# Side-chain replacements in a minibinder against a bacterial FeS cluster biogenesis protein

The target is a bacterial FeS cluster biogenesis domain-containing protein, and the binder is an 88-residue miniprotein. All structures and binding outcomes here are computed predictions, not measurements.

Target sequence: MGSINITDKAINKIQEVLKDQNMKYFRIRVKGGGCSGFQYVFKSENVINETKDHVFNFKDLQILIDKNSMTFINESELDYKDELIGSSFSISNPNAKNSCGCGTSFSV

Starting design: DYYADKFLEEVKDLPEEQKKEPYELKIYMFDDDDDEYYELGFLIRDKNGDEWFEFARVLKKDASLKRLRRVARRAVKKIVKRIKKANQ

Co-folded model of the target and the binder:
Amino acid sequence: MGSINITDKAINKIQEVLKDQNMKYFRIRVKGGGCSGFQYVFKSENVINETKDHVFNFKDLQILIDKNSMTFINESELDYKDELIGSSFSISNPNAKNSCGCGTSFSV
Amino acid sequence: DYYADKFLEEVKDLPEEQKKEPYELKIYMFDDDDDEYYELGFLIRDKNGDEWFEFARVLKKDASLKRLRRVARRAVKKIVKRIKKANQ
């Protein structure tokens, strides 16, 4: 079953980002690159692709994940880390053996 | 998309290059209209049940079924080598 967990810190930060950018939806996508050979990319959007997107609801928040990306995100946790050297969203995926902890990215 | 369907059919037998281990291999094609690349995603589940991710990309203007297959074959060989090294 396709699922994602999102921490309260991440929910609050996403809500802030969407409000500041006046955008409706938060997208999570998987791309090649990064230290482990792949990375997660986060962006704000106003459009849902009804045939390709999974939509996850958290209170008033809607998260979009395309069906192909969902395979690589399934059972992961989205968090927001606010550290002295920088702040970023991160995804920890318990199913990925070759994750080096660099599954982080930034908003567009 | 035309390449997605044809590509997936062309690469369905790639796991047989793993002569001694039954790997479960799934291949995905990402096609963003605004992107210059087709992105290929690979999920390999080894015999221990561990999952491994790999990605590769091909410039859309250079794309062909032959090139997509060659890139996929190279990507699968790369991640299988990493799995074997890790399981040493």
């Amino acid at each position: 079953m396709g699922s994602i967990n999102i921490t309260d810190k991440a929910i609050n930060k996403i809500q802030e980002v969407l409000k500041d950018q006046n955008m409706k939806y938060f997208r999570i996508r998987v791309k090649g690159g990064g230290c482990s050979g792949f990375q997660y990319v986060f962006k704000s959007e106003n459009v849902i692709n009804e045939t390709k997107d999974h939509v996850f609801n958290f209170k008033d928040l809607q998260i979009l994940i395309d069906k192909n990306s969902m395979t690589f995100i399934n059972e992961s946790e989205l968090d927001y880390k606010d550290e002295l050297i920088g702040s970023s969203f991160s995804i920890s995926n318990p199913n990925a053996k070759n994750s080096c902890g660099c599954g982080t990215s930034f908003s567009v | 998309d035309y390449y997605a369907d044809k590509f997936l059919e062309e690469v369905k037998d790639l796991p047989e290059e793993q002569k001694k281990e039954p790997y479960e291999l799934k291949i995905y094609m990402f096609d963003d209209d605004d992107d210059e690349y087709y992105e290929l995603g690979f999920l390999i589940r080894d015999k221990n049940g561990d999952e491994w991710f790999e990605f590769a990309r091909v410039l859309k203007k250079d794309a062909s079924l032959k090139r997509l297959r060659r890139v996929a074959r190279r990507a699968v060989k790369k991640i299988v080598k990493r799995i074997k090294k890790a399981n040493q």

The starting design meets the target with three strands. On strand 1, Tyr28 and Phe30 lie against the target's helical stretch from Asn68 to Phe72. Leu43 on strand 2 also touches target Phe72. On strand 3, Phe53 and Phe55 contact target Phe38 and Phe72, while binder residues 50 to 53 run alongside the target loop from Asn95 to Asn98. From a binder loop, Asp32 and Asp35 form salt bridges with target Arg29 and Lys31, respectively.

Each design is built on the best so far, called the current lead, and compared with it.

## 1. F53K/F55Q

The predicted outcome of F53K/F55Q for engagement of the target is a large loss. In the current lead, both strand 3 phenylalanines rest on target Phe38 and Phe72. The variant cannot be placed reliably, so its contacts are unknown. Charged and polar side chains probably suit this aromatic patch poorly, though their separate costs are unresolved. Neither replacement is kept.

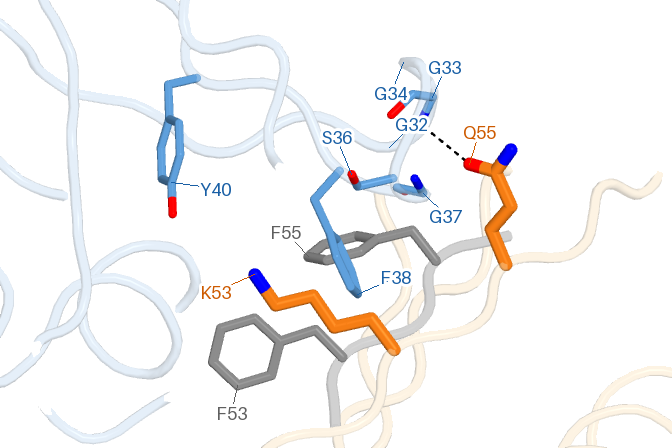
F53K/F55Q near target Gly32, Gly37, Phe38 and Tyr40, with old side chains in gray, new ones in orange and target residues in blue. Throughout, dashed lines are the polar contacts of just the one model drawn; the text counts only contacts that most of the models share.

## 2. D35Y/R82S

The computed effect of D35Y/R82S on binding, judged against the current lead, is neutral. Tyr35 gives up the loop's salt bridge to target Lys31 and only grazes that residue and Arg29. On binder helix 2, Ser82 loses arginine's glancing contact with target Ser36 and Asn98. Neither original interaction appears essential here, and the lead is unchanged.

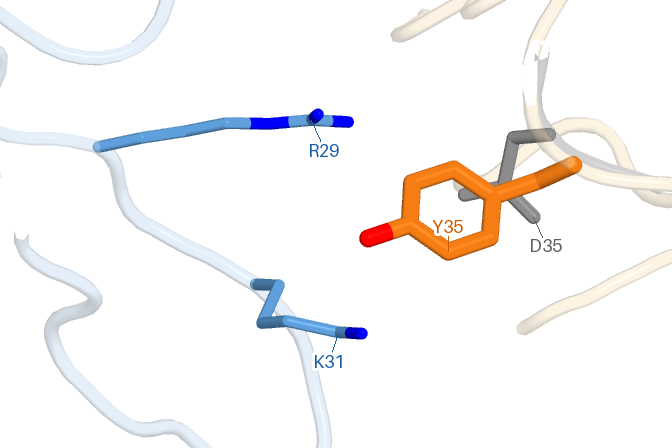
D35Y beside target Arg29 and Lys31.

## 3. F53H

The short version for F53H: likely no change in predicted binding. Histidine retains the packing against target Phe38 and Phe72 and the backbone hydrogen bond to Asn98, but no longer reaches Ala96. Elsewhere, binder Arg57 gains a hydrogen bond to the target Gly32 backbone, and binder Phe55 loses touch with target Lys31. A smaller aromatic ring seems adequate, but the lead keeps Phe53.

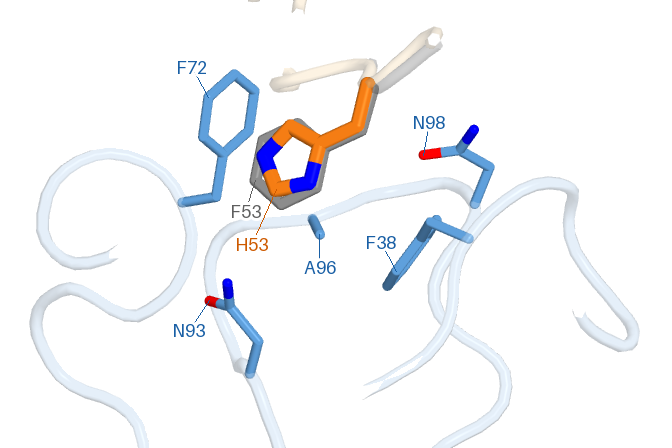
F53H with target Phe38, Phe72, Ala96 and Asn98.

## 4. F55W/R82K

Modelled binding strength for the F55W/R82K variant seems lower than for the current lead. Binder Phe55 fits against target Val30, Lys31, Gly32, Phe38 and Phe72, whereas binder Arg82 hardly meets the target. No dependable arrangement emerges for the variant. Crowding by the larger indole is a plausible cause, although F55W is not tested alone. Both replacements are dropped.

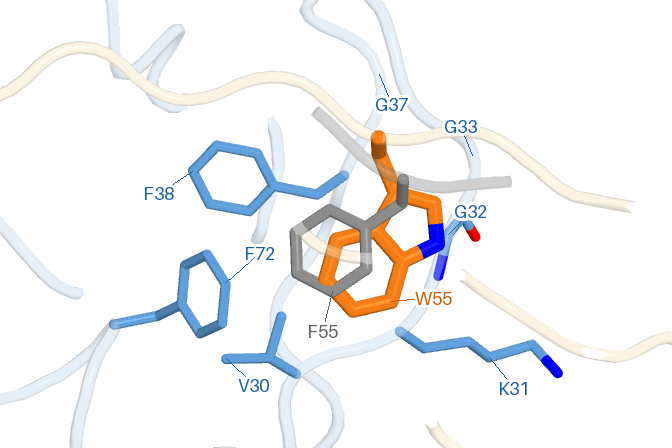
F55W among target Val30, Gly32, Phe38 and Phe72.

## 5. D35E/W52K

For engagement of the target, D35E/W52K is a predicted loss. In the lead, Asp35 pairs with target Lys31, and Trp52 on strand 3 lies against target Lys97 and Asn98. The variant's position is uncertain. Glutamate preserves the loop's charge, so suspicion falls more on W52K, which removes a broad ring and could put a positive charge beside target Lys97. The lead stands.

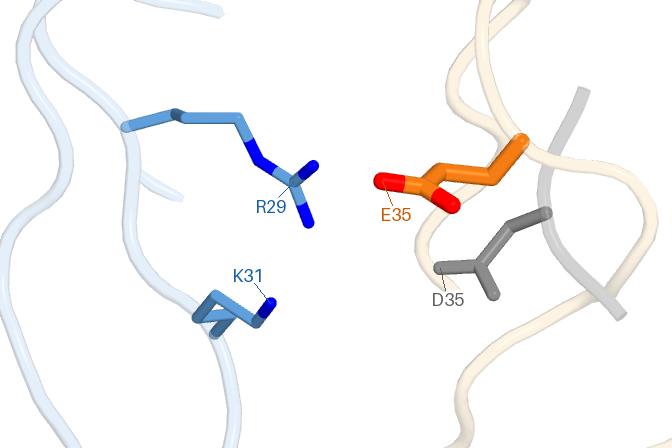
D35E near target Arg29 and Lys31.

## 6. F30W

Judged against the current lead, F30W improves predicted binding. Tryptophan keeps this strand 1 position's packing against target Arg29, Asn68, Ser69 and Phe72 and adds a hydrogen bond to target Asp66. Binder Arg57 also picks up a hydrogen bond to the target Gly32 backbone. The indole probably suits this partly polar site because it combines an aromatic face with an NH donor that phenylalanine lacks. F30W is carried forward.

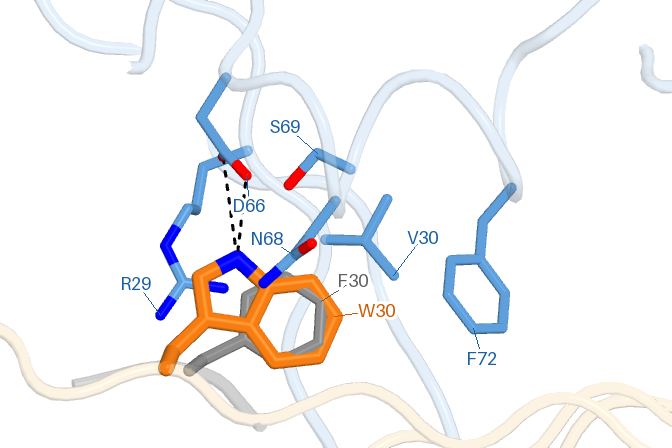
F30W with target Arg29, Asp66, Asn68, Ser69 and Phe72.

## 7. F53Y/R57A

In short, F53Y/R57A is predicted to bind far worse. On strand 3, tyrosine adds a hydroxyl to the ring facing target Phe38 and Phe72, while alanine removes the side chain that hydrogen-bonds to the target Gly32 backbone. With no trustworthy model of the complex, this design alone cannot distinguish a poorly accommodated hydroxyl from a missing arginine. Neither replacement is retained.

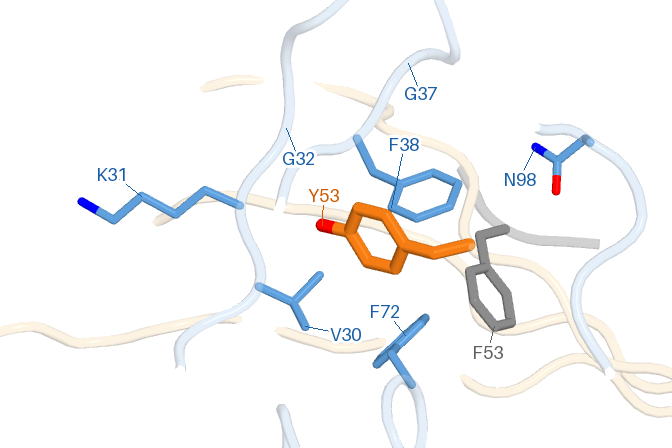
F53Y, with the variant laid onto the earlier design's pose, near target Phe38, Phe72 and Asn98.

## 8. Y28V/D50N

Computed binding strength for Y28V/D50N seems higher than for the current lead. On strand 1, Val28 still touches target Asn68 and Phe72 but gives up tyrosine's packing and hydrogen bond with Thr71. Binder Lys26 and Leu43 now contact that threonine, perhaps because valine leaves room. On strand 3, Asn50 stays against target Lys97 without aspartate's salt bridge.

Binder Trp52 loses contact with target Asn98, binder Phe55 loses target Lys31, and binder Arg57 comes close to that like-charged lysine. These shifts do not clearly explain the gain, which belongs to the pair. Both replacements enter the lead.

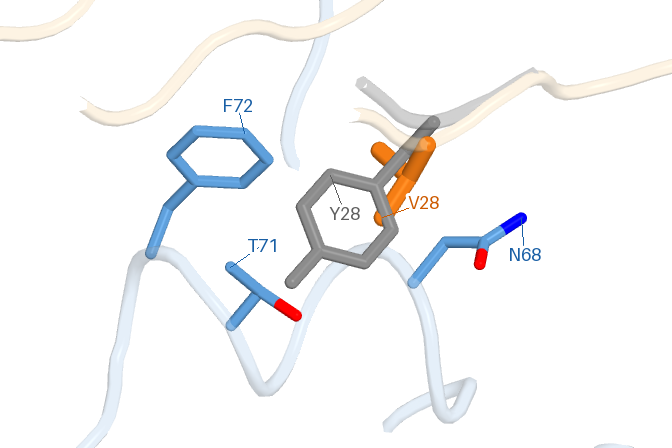
Y28V beside target Asn68, Thr71 and Phe72.

## 9. V28Y/F42Y

The expected outcome of V28Y/F42Y for target engagement is a loss. Tyr28 recovers its hydrogen bond to target Thr71, while binder Lys26 and Leu43 lose their contacts there. Position 42, on strand 2, only brushes target Phe72 with either ring. Together with design 8, this suggests that valine suits position 28 better than tyrosine, though neither comparison isolates it. The lead keeps Val28 and Phe42.

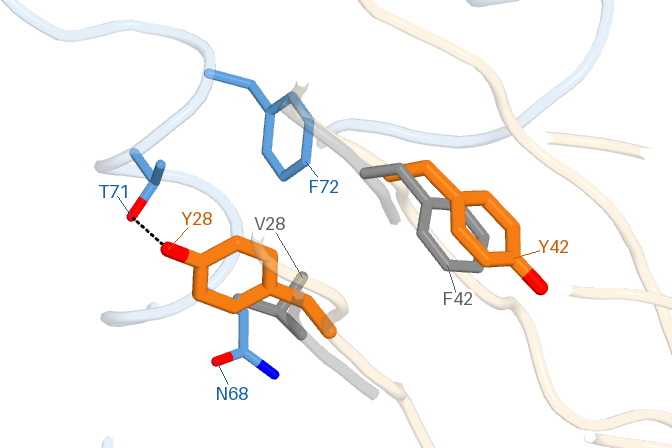
V28Y/F42Y with target Asn68, Thr71 and Phe72.

## 10. F53P

The modelled effect of F53P on binding is a reduction relative to the current lead. Proline still touches target Phe38 and Phe72 but loses Ala96 and the backbone hydrogen bond to Asn98. Lacking an amide hydrogen and constraining the backbone, it probably fits poorly where strand 3 runs along the target loop. Phe53 stays.

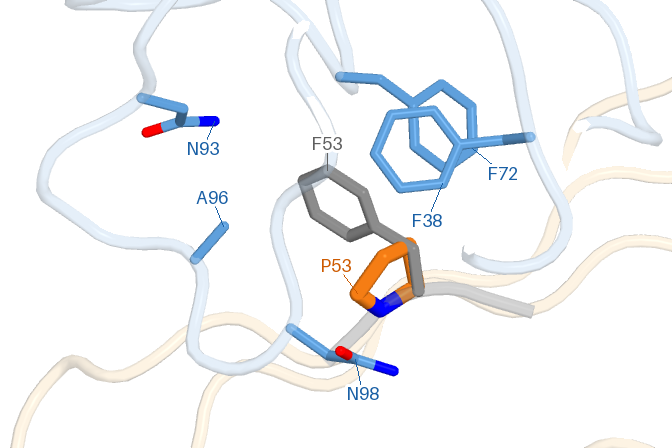
F53P near target Phe38, Phe72, Ala96 and Asn98.

## 11. F55H

The short prediction for F55H: likely worse binding. Histidine keeps target Gly32 and Phe38 and gains a hydrogen bond to the Gly37 backbone, but loses contact with target Val30 and Phe72. The new polar interaction apparently does not repay the lost hydrophobic packing. The replacement tolerated at position 53 thus fares worse further along the same strand, and is set aside.

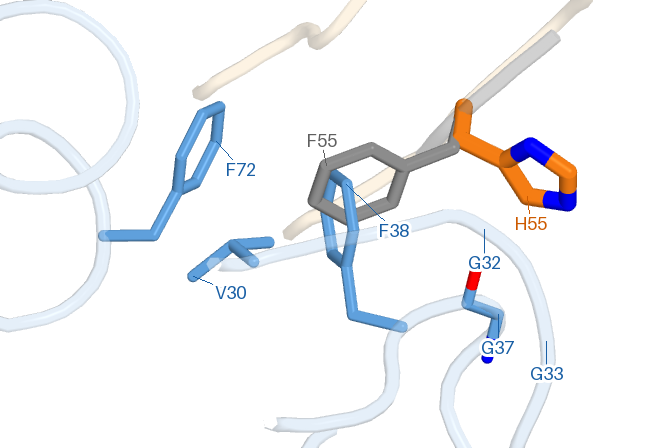
F55H among target Val30, Gly32, Gly37, Phe38 and Phe72.

## 12. E36D

Predicted binding strength for E36D seems level with the current lead. Neither glutamate nor aspartate makes a lasting target contact from this binder loop position. Shortening the side chain while preserving its charge would be expected to matter little, and Glu36 remains.

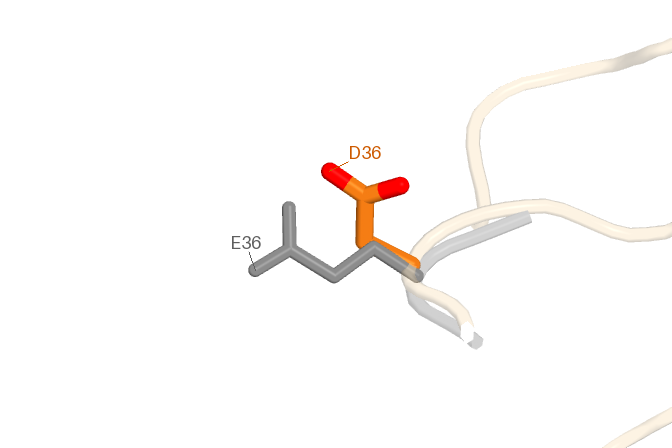
E36D, with no target residue close enough to be drawn.

## 13. R57D

For engagement of the target, R57D gives a large predicted loss. Arg57, on strand 3, hydrogen-bonds to the target Gly32 backbone despite lying near positively charged target Lys31. The variant has no reliable placement. Although aspartate complements lysine's charge, it is short and cannot donate that hydrogen bond, which may matter more. Losing the arginine could also explain design 7. The lead keeps Arg57.

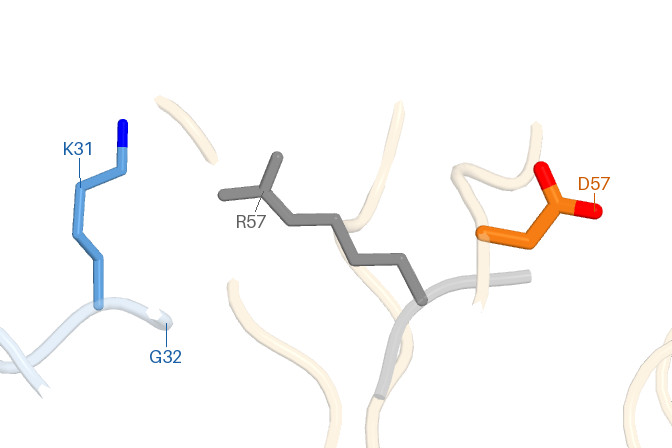
R57D beside target Lys31 and Gly32.

## 14. V28N/W30L

Against the current lead, V28N/W30L sharply reduces computed binding. Asn28 adds hydrogen bonds to target Thr71 and the Asn68 backbone. Leu30 touches target Val30, Asn68 and Phe72 but loses Arg29, Ser69 and the bond to Asp66.

The binder's acidic loop also changes partners: Asp32 and Asp35 lose their salt bridges, while its Asp31 and Asp33 engage target Arg29. Removing the indole may unsettle this whole region, though Asn28 could share the cost. Both replacements are discarded.

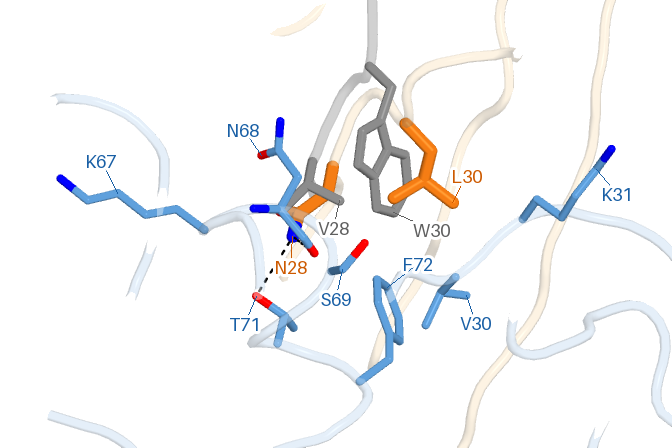
V28N/W30L with target Val30, Asn68, Ser69, Thr71 and Phe72.

## 15. L43W/F53Y

The short version for L43W/F53Y: likely no change in modelled binding. On strand 2, Trp43 covers target Thr71 and Phe72 as leucine does. Tyr53 preserves phenylalanine's contacts and adds a hydrogen bond to target Asn93. Tyrosine's acceptability here points further toward R57A as the main liability in design 7. The added bulk and hydrogen bond bring no net benefit, so the lead is unchanged.

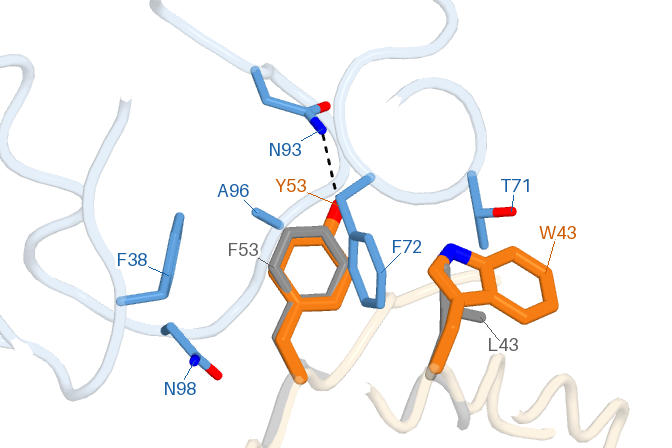
L43W/F53Y near target Phe38, Thr71, Phe72 and Asn93.

## 16. P22G/D35E

Expected binding strength for P22G/D35E is higher than for the current lead. Binder loop position 22 has no persistent target contact before or after, and Glu35 keeps aspartate's salt bridge to target Lys31. The contacts therefore do not explain the gain. A longer acid might reach the lysine more comfortably, or glycine might relax its loop, but neither effect is isolated. Both replacements are carried forward.

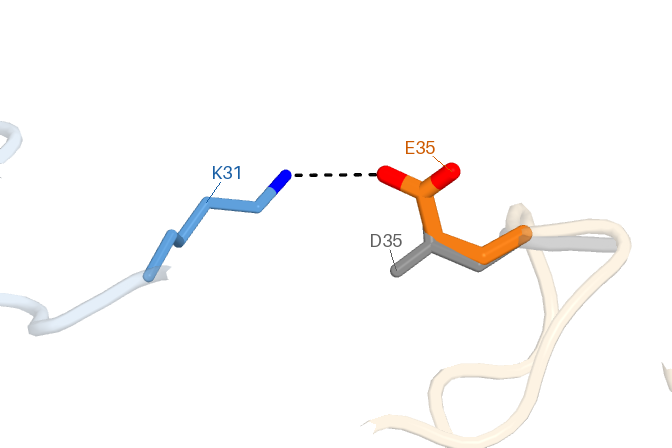
D35E beside target Lys31.

## 17. W30N/F55Y

The predicted outcome of W30N/F55Y for target engagement is a large loss. Asn30 only skims target Arg29, Asp66 and Asn68, where tryptophan sits closely. Tyr55 contacts target Lys31, Gly32 and Phe38 but leaves Val30 and Phe72. The salt bridges from binder Asp1 to target Lys52 and from binder Glu35 to target Lys31 also disappear. Both replaced positions lose target Phe72, so poorer hydrophobic coverage is a plausible cause. Neither replacement is kept.

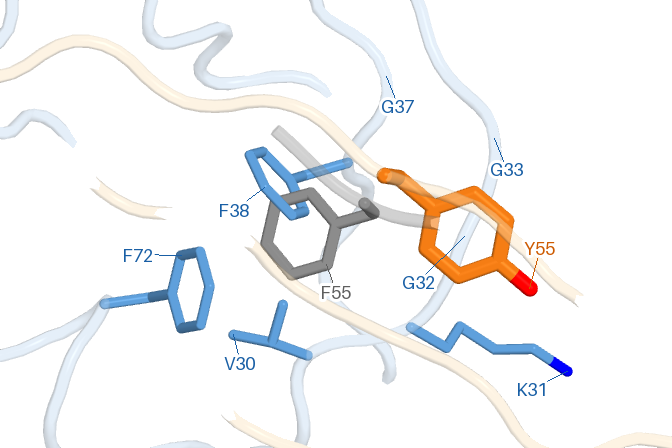
F55Y among target Val30, Lys31, Gly32, Phe38 and Phe72.

## 18. W30M/F53P

The computed effect of W30M/F53P on binding is a large reduction from the current lead. Met30, like leucine earlier, touches target Val30, Asn68 and Phe72 but loses Arg29, Ser69 and Asp66. Pro53 again loses the backbone bond to target Asn98, and binder Asp1, Asp32 and Glu35 lose their salt bridges. The drop exceeds that for F53P alone on an earlier lead, suggesting that a flexible hydrophobic chain cannot stand in for the indole. The lead stands.

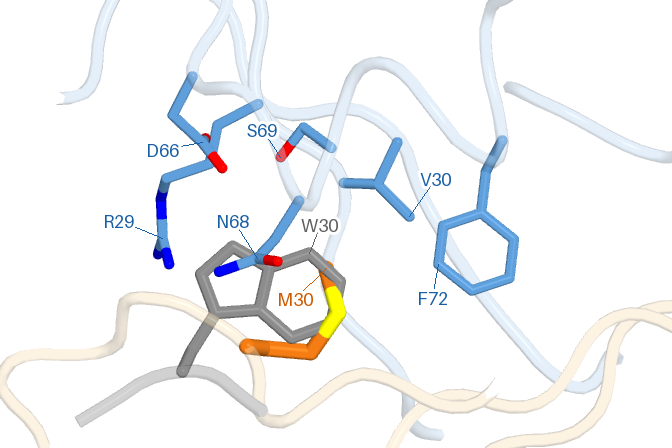
W30M with target Arg29, Val30, Asp66, Asn68 and Phe72.

## 19. F53L

In brief, F53L is predicted to bind worse. Leucine maintains contact with target Phe38 and Phe72 and the backbone bond to Asn98, but loses Ala96. Histidine loses that same contact without penalty in design 3, so the difference more likely reflects a preference for a flat ring against the target's phenylalanines. Phe53 is retained.

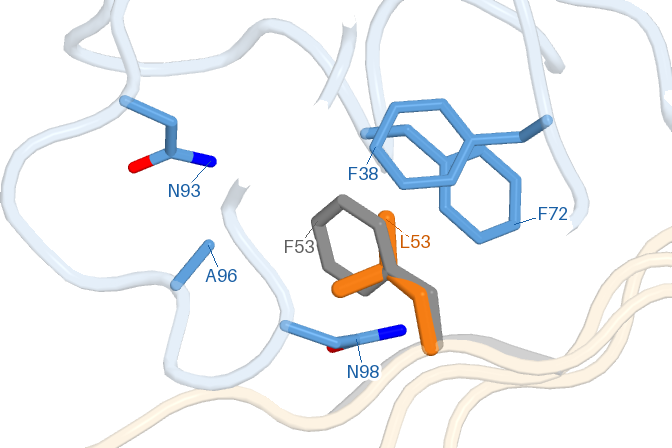
F53L near target Phe38, Phe72, Ala96 and Asn98.

## The best design and what the target favors

Design 16 is the best overall. It carries P22G/Y28V/F30W/D35E/D50N relative to the start, ranks far above it in predicted binding and has a confidently modelled interface.

Final sequence: DYYADKFLEEVKDLPEEQKKEGYELKIVMWDDDDEEYYELGFLIRDKNGNEWFEFARVLKKDASLKRLRRVARRAVKKIVKRIKKANQ

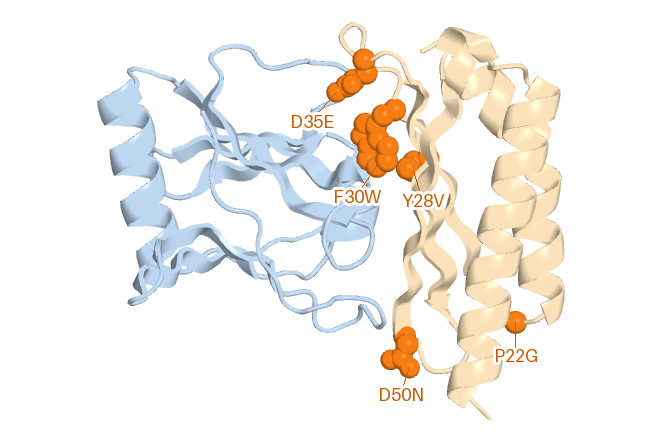
The whole final complex, with the target in pale blue, the binder in pale orange and side chains that differ from the start as orange spheres.

The predictions favor aromatic side chains at binder positions 30, 53 and 55, gathered around target Phe72. Position 30 does best with tryptophan, which both packs and hydrogen-bonds to target Asp66. Position 55 favors phenylalanine, spanning target Val30, Phe38 and Phe72. Position 53 accepts phenylalanine, histidine or, alongside L43W, tyrosine, each preserving the backbone bond to target Asn98.

Around this core, the predictions favor arginine at 57 to reach the target Gly32 backbone. The best design also has acids at 32 and 35 facing target Arg29 and Lys31, and a compact valine at 28 with binder Lys26 and Leu43 covering target Thr71. Support for Val28 with Asn50, and for Gly22 with Glu35, comes from paired replacements only.

The predictions argue against proline or leucine at 53, histidine at 55 and aspartate at 57. Paired replacements also caution against non-aromatic residues at 30, lysine at 52 or 53, alanine at 57, and larger or more polar side chains at 55. An extra hydrogen bond looks most useful when the existing packing survives, and even then it does not guarantee better predicted binding.